Client: How can a small helical binder grip a largely hydrophobic surface with charged residues at its edges? My target is a CheW domain-containing protein from Myxococcia.

Target sequence: MAELRNVIVFSIARSAGGGAARYALELRWVREVVSLGFITNVPTAPTAVSGVCNLHGTILPVLDVSGLLGEECGPPARQGDGALVIELEGLVVALRVDQVDHVASLHETGGAVIDGAGRTLTLLDPAKLIRRATELVIAAGAGEAPPS

Starting minibinder: SLAEKFRRLFSEAVEARERGDRDRIGEIMREFIEEYEREVPNASQHSKDFVKFLRKVIRETDSLDELILHFRVLGKALLALA

Predicted structure:
Amino acid sequence: MAELRNVIVFSIARSAGGGAARYALELRWVREVVSLGFITNVPTAPTAVSGVCNLHGTILPVLDVSGLLGEECGPPARQGDGALVIELEGLVVALRVDQVDHVASLHETGGAVIDGAGRTLTLLDPAKLIRRATELVIAAGAGEAPPS
Amino acid sequence: SLAEKFRRLFSEAVEARERGDRDRIGEIMREFIEEYEREVPNASQHSKDFVKFLRKVIRETDSLDELILHFRVLGKALLALA
Repeated sequence: MAELRNVIVFSIARSAGGGAARYALELRWVREVVSLGFITNVPTAPTAVSGVCNLHGTILPVLDVSGLLGEECGPPARQGDGALVIELEGLVVALRVDQVDHVASLHETGGAVIDGAGRTLTLLDPAKLIRRATELVIAAGAGEAPPS
Repeated sequence: SLAEKFRRLFSEAVEARERGDRDRIGEIMREFIEEYEREVPNASQHSKDFVKFLRKVIRETDSLDELILHFRVLGKALLALA
């Protein structure tokens, strides 16, 4: 049986070619929706994990969802960008977004939800996103050669 | 140099992750923090906040992937601010 999920639907603009990628994320993971403050840039980190911000004493990596899913990253995060702050077992990250569309109860099937127009949206799994970010940073570390 | 030390320590932390050795990852991260504090005694407030947060992550996080992610991101941020 399909199961109803309370989700936030959001979009991220593609950096080349226009258009937007739309995603869904269960509200139970979302701590808040914010406008990002000052971002410390980490220029030698993978693009998808290249920003860090301080939100009221909590230090958050700022993640690019499209880059984590293996698609082209958007532009680097900037102060003022929208973000979903998600919490997983006490650790907090920010997912940069271009637009929050709405909150809805949608049916889940096979890792997707179906919107009111019958279109499928990828239902994001925060644990998989964090695992993907970790894999990227490990790969970046392995690519650094020791001095000869 | 501090960057060279981070490269070695991060590589060791990744190896410890492959073995499931959380305590070793924590030890490695603390070693970097101690080296950072020796090399950068007048760190900015941003750097002090990052160090404080890294110590919190070491104490509270059971997930090896989350430890590695924060070590890399915040470690590189500390190097950039040094």

Consultant: We can compare each step with the best design so far. The structures are predicted, and every effect on binding comes from computation rather than experiment. Swaps are always in the binder, and the partners they touch belong to the target.

Client: First come D65E and L69G, in the binder's fourth helix. Asp65 hydrogen-bonds through its backbone to target Thr134, and Leu69 touches Ala133 and Val137.

Consultant: The modelled interface deteriorates, and no reliable pose emerges. Glycine may cost both packing and helix stability, but neither swap is isolated.

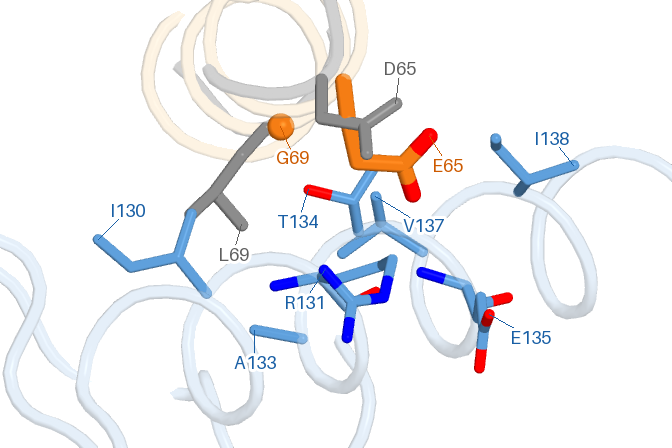
L69G and D65E overlaid on the earlier pose near target Thr134 and Val137, with old side chains gray, new ones orange and target residues blue. Dashes in these pictures mark polar contacts in a single prediction; some don't hold up in repeat predictions, and the text doesn't count them.

Client: What about L69M alone, at that same contact?

Consultant: It is predicted to impair binding. The binder's placement is uncertain, so contacts cannot explain why.

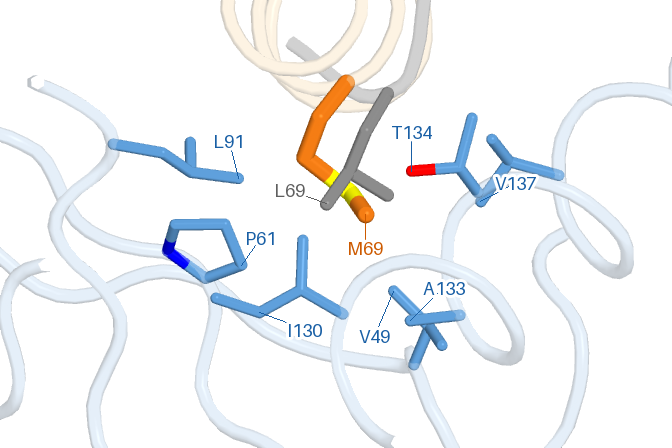
L69M near target Ala133 and Val137.

Client: And R72W? Arg72 touches target Val137 and Ala140 and forms a salt bridge with Glu144.

Consultant: The modelled interface improves greatly, and the swap is kept. Trp72 retains Val137 and Ala140 and adds Val42, Thr44, Ala45 and Pro46. Its broad ring spans the target's helix and a neighbouring loop, which probably outweighs the lost salt bridge.

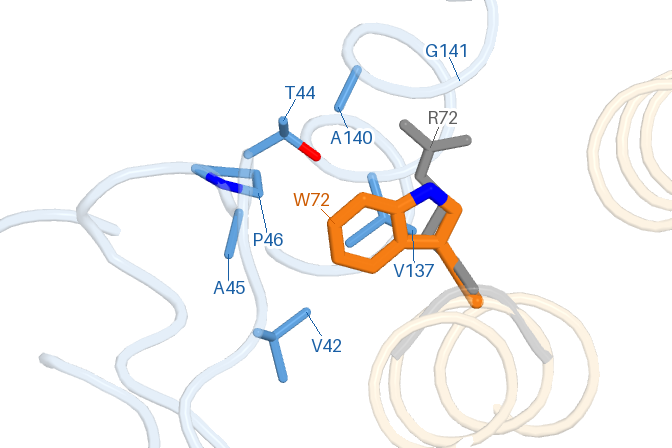
R72W among target Val42, Pro46 and Val137.

Client: Next is F50N, in the third helix. Phe50 rests against target Thr40, Val52 and Ile59.

Consultant: This is predicted to impair binding severely. Asn50 touches only Ile59, hydrogen-bonding to its backbone. That bond apparently cannot replace the hydrophobic coverage.

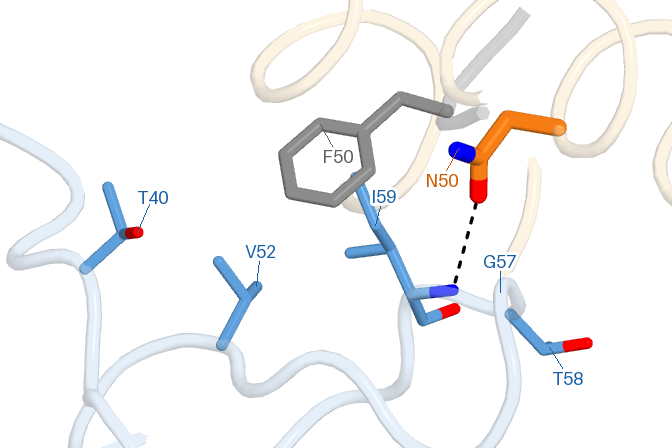
F50N beside target Thr40, Val52 and Ile59.

Client: How about V73A with L74Y? Val73 meets target Val52, and Leu74 meets Ile59.

Consultant: The modelled interface deteriorates sharply. Both new residues touch Pro61, and Tyr74 bonds to Ile59's backbone, but binder Trp72 loses Ala140 and binder Ala80 loses Pro43. The pair may shift how the helix sits.

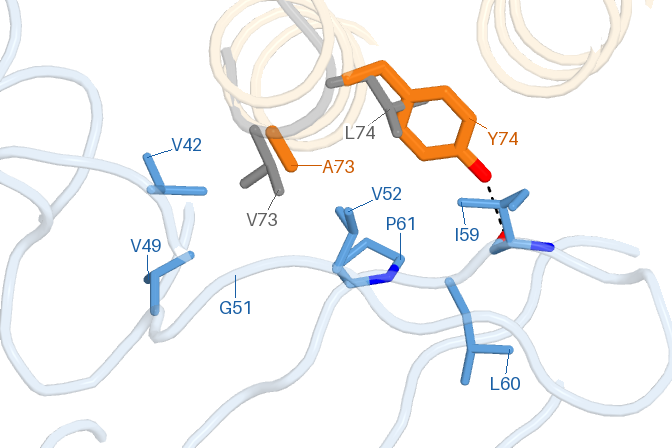
V73A and L74Y near target Val52, Ile59 and Pro61.

Client: What does H46A do? His46 hydrogen-bonds to target Thr40.

Consultant: Predicted binding hardly changes, and histidine stays. Ala46 has no lasting partner, so that bond seems dispensable.

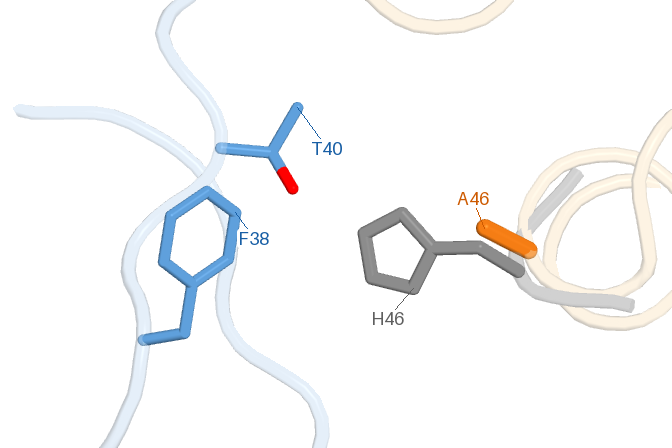
H46A near target Phe38 and Thr40.

Client: Then I68K with A80Y? Ile68 lies against target Thr134 and Ile138, and Ala80 against Pro43.

Consultant: Together they are predicted to impair binding greatly, leaving no dependable pose. A charge on a hydrophobic patch or a crowding ring could be responsible.

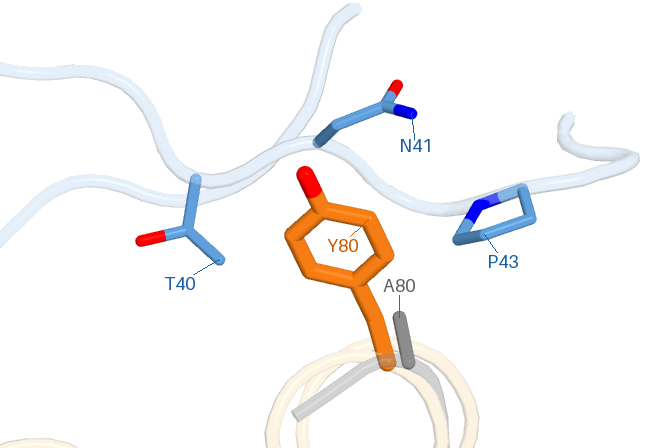
A80Y near target Thr40, Asn41 and Pro43.

Client: Consider F10W and F53Y. Phe10 covers target Val137, Ile138 and Gly141, while Phe53 touches Thr58 and Ile59.

Consultant: Here the modelled interface deteriorates. Trp10 loses Gly141 and Tyr53 loses Thr58, suggesting that one or both larger rings fit less well.

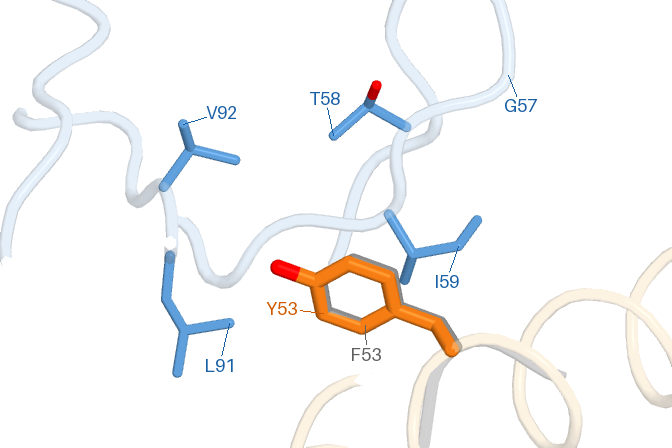
F53Y near target Thr58, Ile59 and Leu91.

Client: What of W72Q, replacing the ring between target Pro46 and Val137?

Consultant: The modelled interface deteriorates badly, and the binder cannot be placed with confidence. Like arginine, glutamine lacks the broad nonpolar face this spot appears to favor.

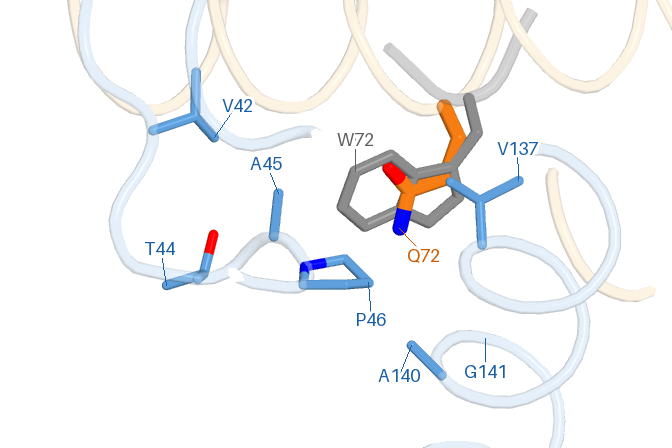
W72Q among target Val42, Pro46 and Val137.

Client: And V73W with L74V, at the contacts with target Val52 and Ile59?

Consultant: This step is predicted to impair binding strongly. Trp73 adds Pro61, Val74 only grazes Ile59, and binder Val57 and Thr61 lose target Leu91. The redistributed bulk may tilt the binder.

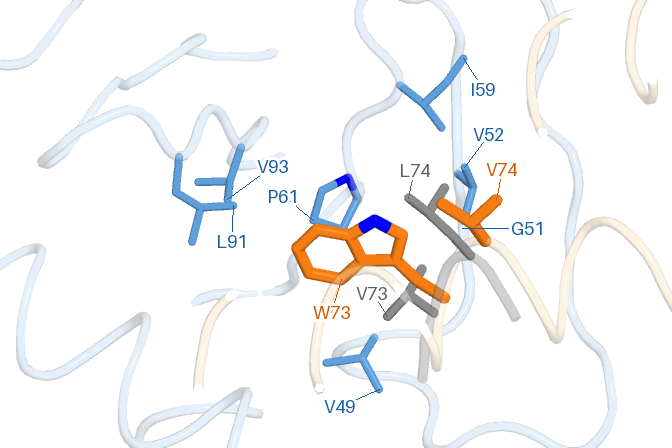
V73W and L74V near target Val52, Ile59 and Pro61.

Client: Next are S63N and I68W. Ser63, in a loop, brushes target Glu89, and Ile68 contacts Thr134 and Ile138.

Consultant: The modelled interface deteriorates greatly, with no trustworthy pose. Both steps replacing Ile68 fare poorly, hinting that its fit matters, though each includes another swap.

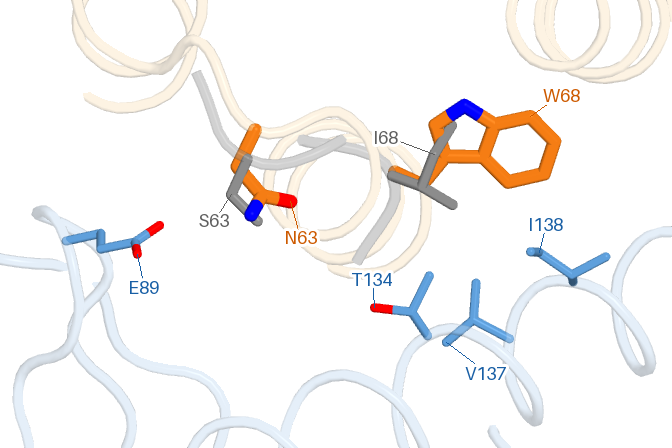
S63N and I68W near target Glu89, Thr134 and Ile138.

Client: What about F50I with E60K? Phe50 covers target Thr40, Val52 and Ile59, while Glu60 has no regular partner.

Consultant: The pair is predicted to improve binding, and both carry forward. Ile50 keeps Ile59, Lys60 reaches Gly90 and Leu91, and binder Thr61 gains a hydrogen bond to Glu89. Isoleucine preserves nonpolar character and lysine may suit the acidic neighbourhood, but their contributions cannot be separated.

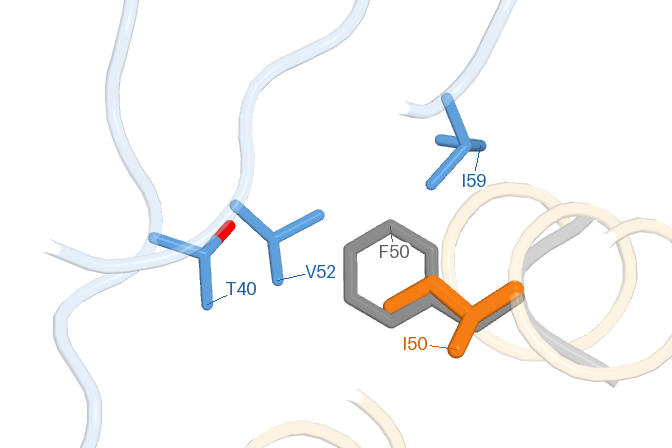
F50I beside target Thr40, Val52 and Ile59.

Client: Then F53K with E66L? Phe53 touches target Ile59 and Leu91. Glu66 touches Leu91 and sits near the like-charged Glu89.

Consultant: The modelled interface improves, making this the best design so far. Lys53 lies along Ile59 and bonds to its backbone, while Leu66 meets Leu88, Glu89 and Ile130. Relieved repulsion, added packing and the new bond could each contribute.

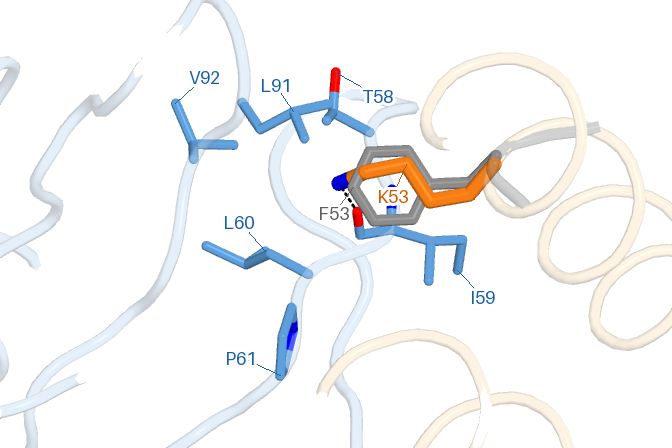
F53K near target Thr58, Ile59 and Leu91.

Client: How do K53L and L69M fare? Lys53 has that backbone bond, and Leu69 now touches target Ile130, Ala133 and Val137.

Consultant: Predicted binding is about level, and neither is kept. Leu53 touches Ile59 without the bond, and Met69 moves to Pro61 and Leu63. Since L69M alone is unfavorable in the starting design, its effect seems to depend on its surroundings.

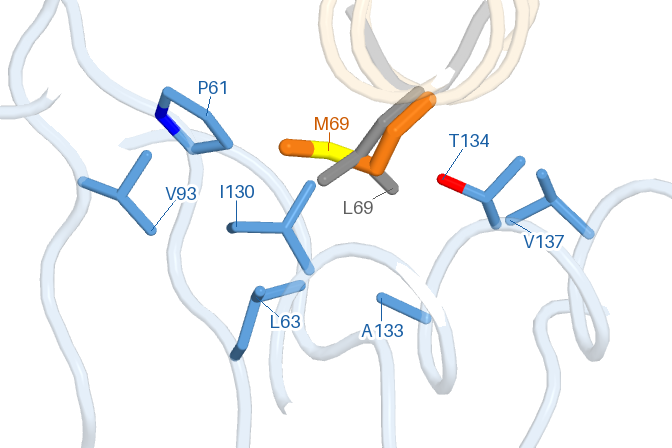
L69M near target Pro61, Leu63 and Ile130.

Client: And D65E alone? Asp65 now has a salt bridge to target Arg131 besides its backbone bond to Thr134.

Consultant: The modelled interface is essentially unchanged, so aspartate remains. Glu65 keeps both partners and the backbone bond but drops the salt bridge, which apparently adds little.

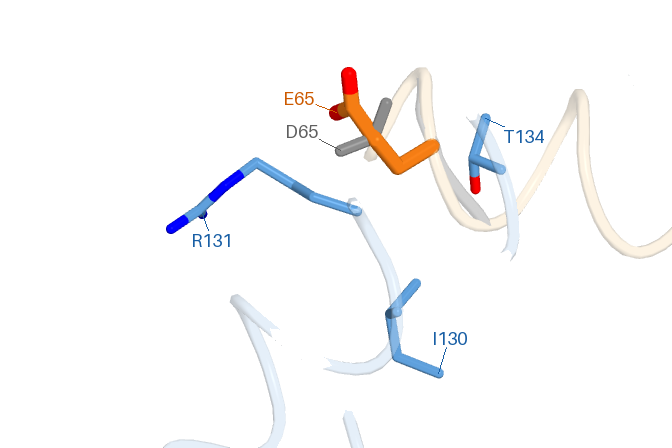
D65E beside target Arg131 and Thr134.

Client: Take K53S with L74F. Lys53 bonds to target Ile59, while Leu74 just skims Val52 and Ile59.

Consultant: There is little predicted effect on binding, and neither carries forward. Ser53 loses the bond, while Phe74 contacts Val52, Ile59, Leu60 and Pro61. A loss and a gain may cancel.

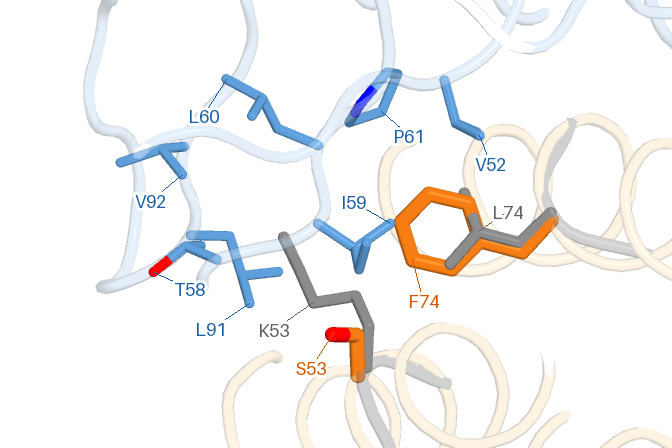
K53S and L74F near target Val52, Ile59 and Pro61.

Client: What about D49M? Binder Asp49 leans on target Ile59.

Consultant: The modelled interface holds steady, and the swap is set aside. Methionine adds Gly57, a contact perhaps too peripheral to matter.

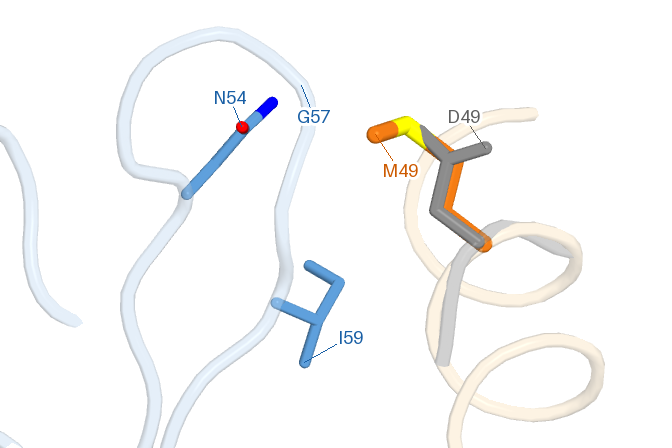
D49M near target Asn54, Gly57 and Ile59.

Client: And R8E with F10I, in the first helix? Arg8 has no stable partner, and Phe10 covers target Val137, Ile138 and Gly141.

Consultant: Predicted binding stays much the same, so neither is adopted. Ile10 merely brushes Ala142, but binder Trp72 and Lys76 gain hydrogen bonds to Val137's backbone and Thr44 respectively, possibly compensating.

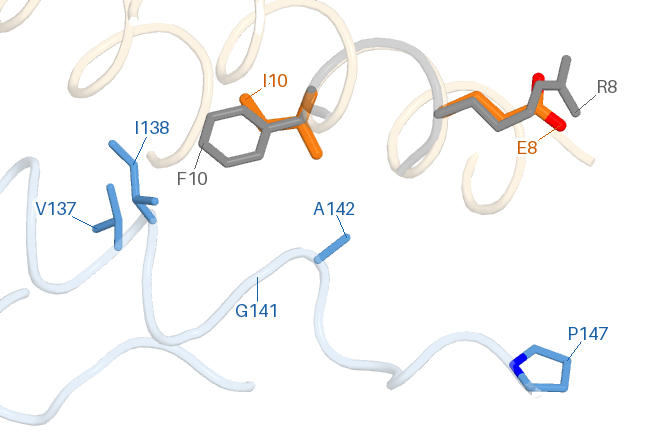
R8E and F10I with target Val137, Ile138 and Ala142.

Client: What of D65N with L74A? Asp65 engages target Arg131 and Thr134, and Leu74 lightly touches Val52 and Ile59.

Consultant: The modelled interface neither improves nor deteriorates appreciably, and neither swap is kept. Asn65 retains the backbone bond without the salt bridge, and Ala74 loses steady contact. Neither the charge nor the leucine seems essential.

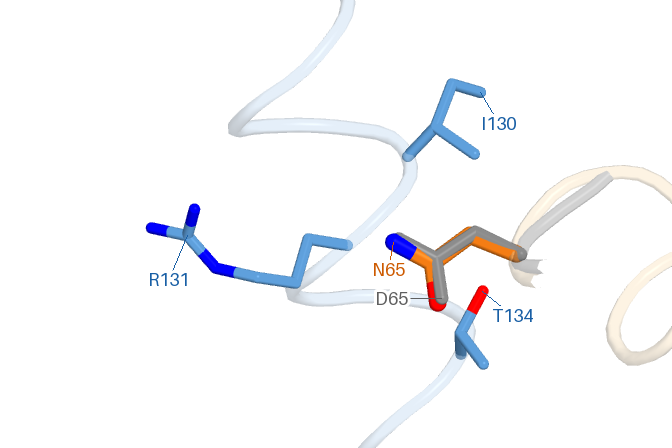
D65N beside target Ile130, Arg131 and Thr134.

Client: Which design ranks highest overall?

Consultant: The one carrying R72W, F50I, E60K, F53K and E66L. Together these are predicted to improve binding greatly over the start, with a confidently modelled interface.

Its sequence: SLAEKFRRLFSEAVEARERGDRDRIGEIMREFIEEYEREVPNASQHSKDIVKKLRKVIRKTDSLDLLILHFWVLGKALLALA

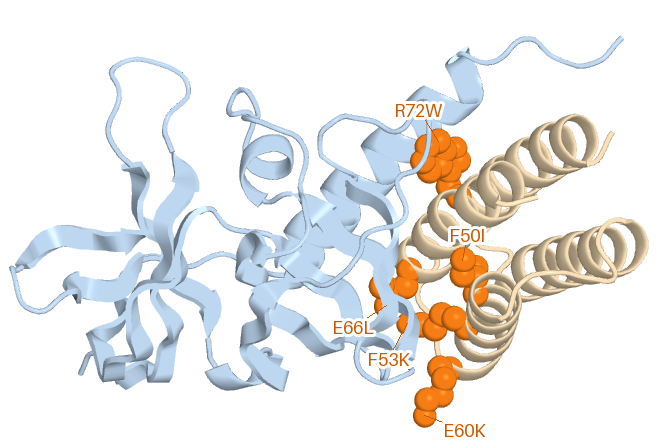
The final complex, with the target pale blue, the binder pale orange and side chains that differ from the start as orange spheres.

Client: So what does this target want from a binder?

Consultant: The predictions most clearly favor tryptophan at binder position 72, between the target's Pro46 loop and Val137 helix. They also favor a hydrophobic residue at 50, against target Val52 and Ile59. Largely from paired swaps, they support keeping binder Ile68 and Leu69 on the target helix, and a modest nonpolar side chain at 73.

Near target Glu89, the favored design replaces the binder's acids with Lys60 and Leu66, though neither swap is isolated. Binder positions 46, 49 and 65 tolerate change, as do 53 and 74 in some combinations.

The predictions argue against polar replacements at 50 or 72, and against combinations that put glycine at 69, charge or bulk at 68, or a very different size at 73. Overall, they favor well-fitted nonpolar contact, which an extra hydrogen bond need not make up for.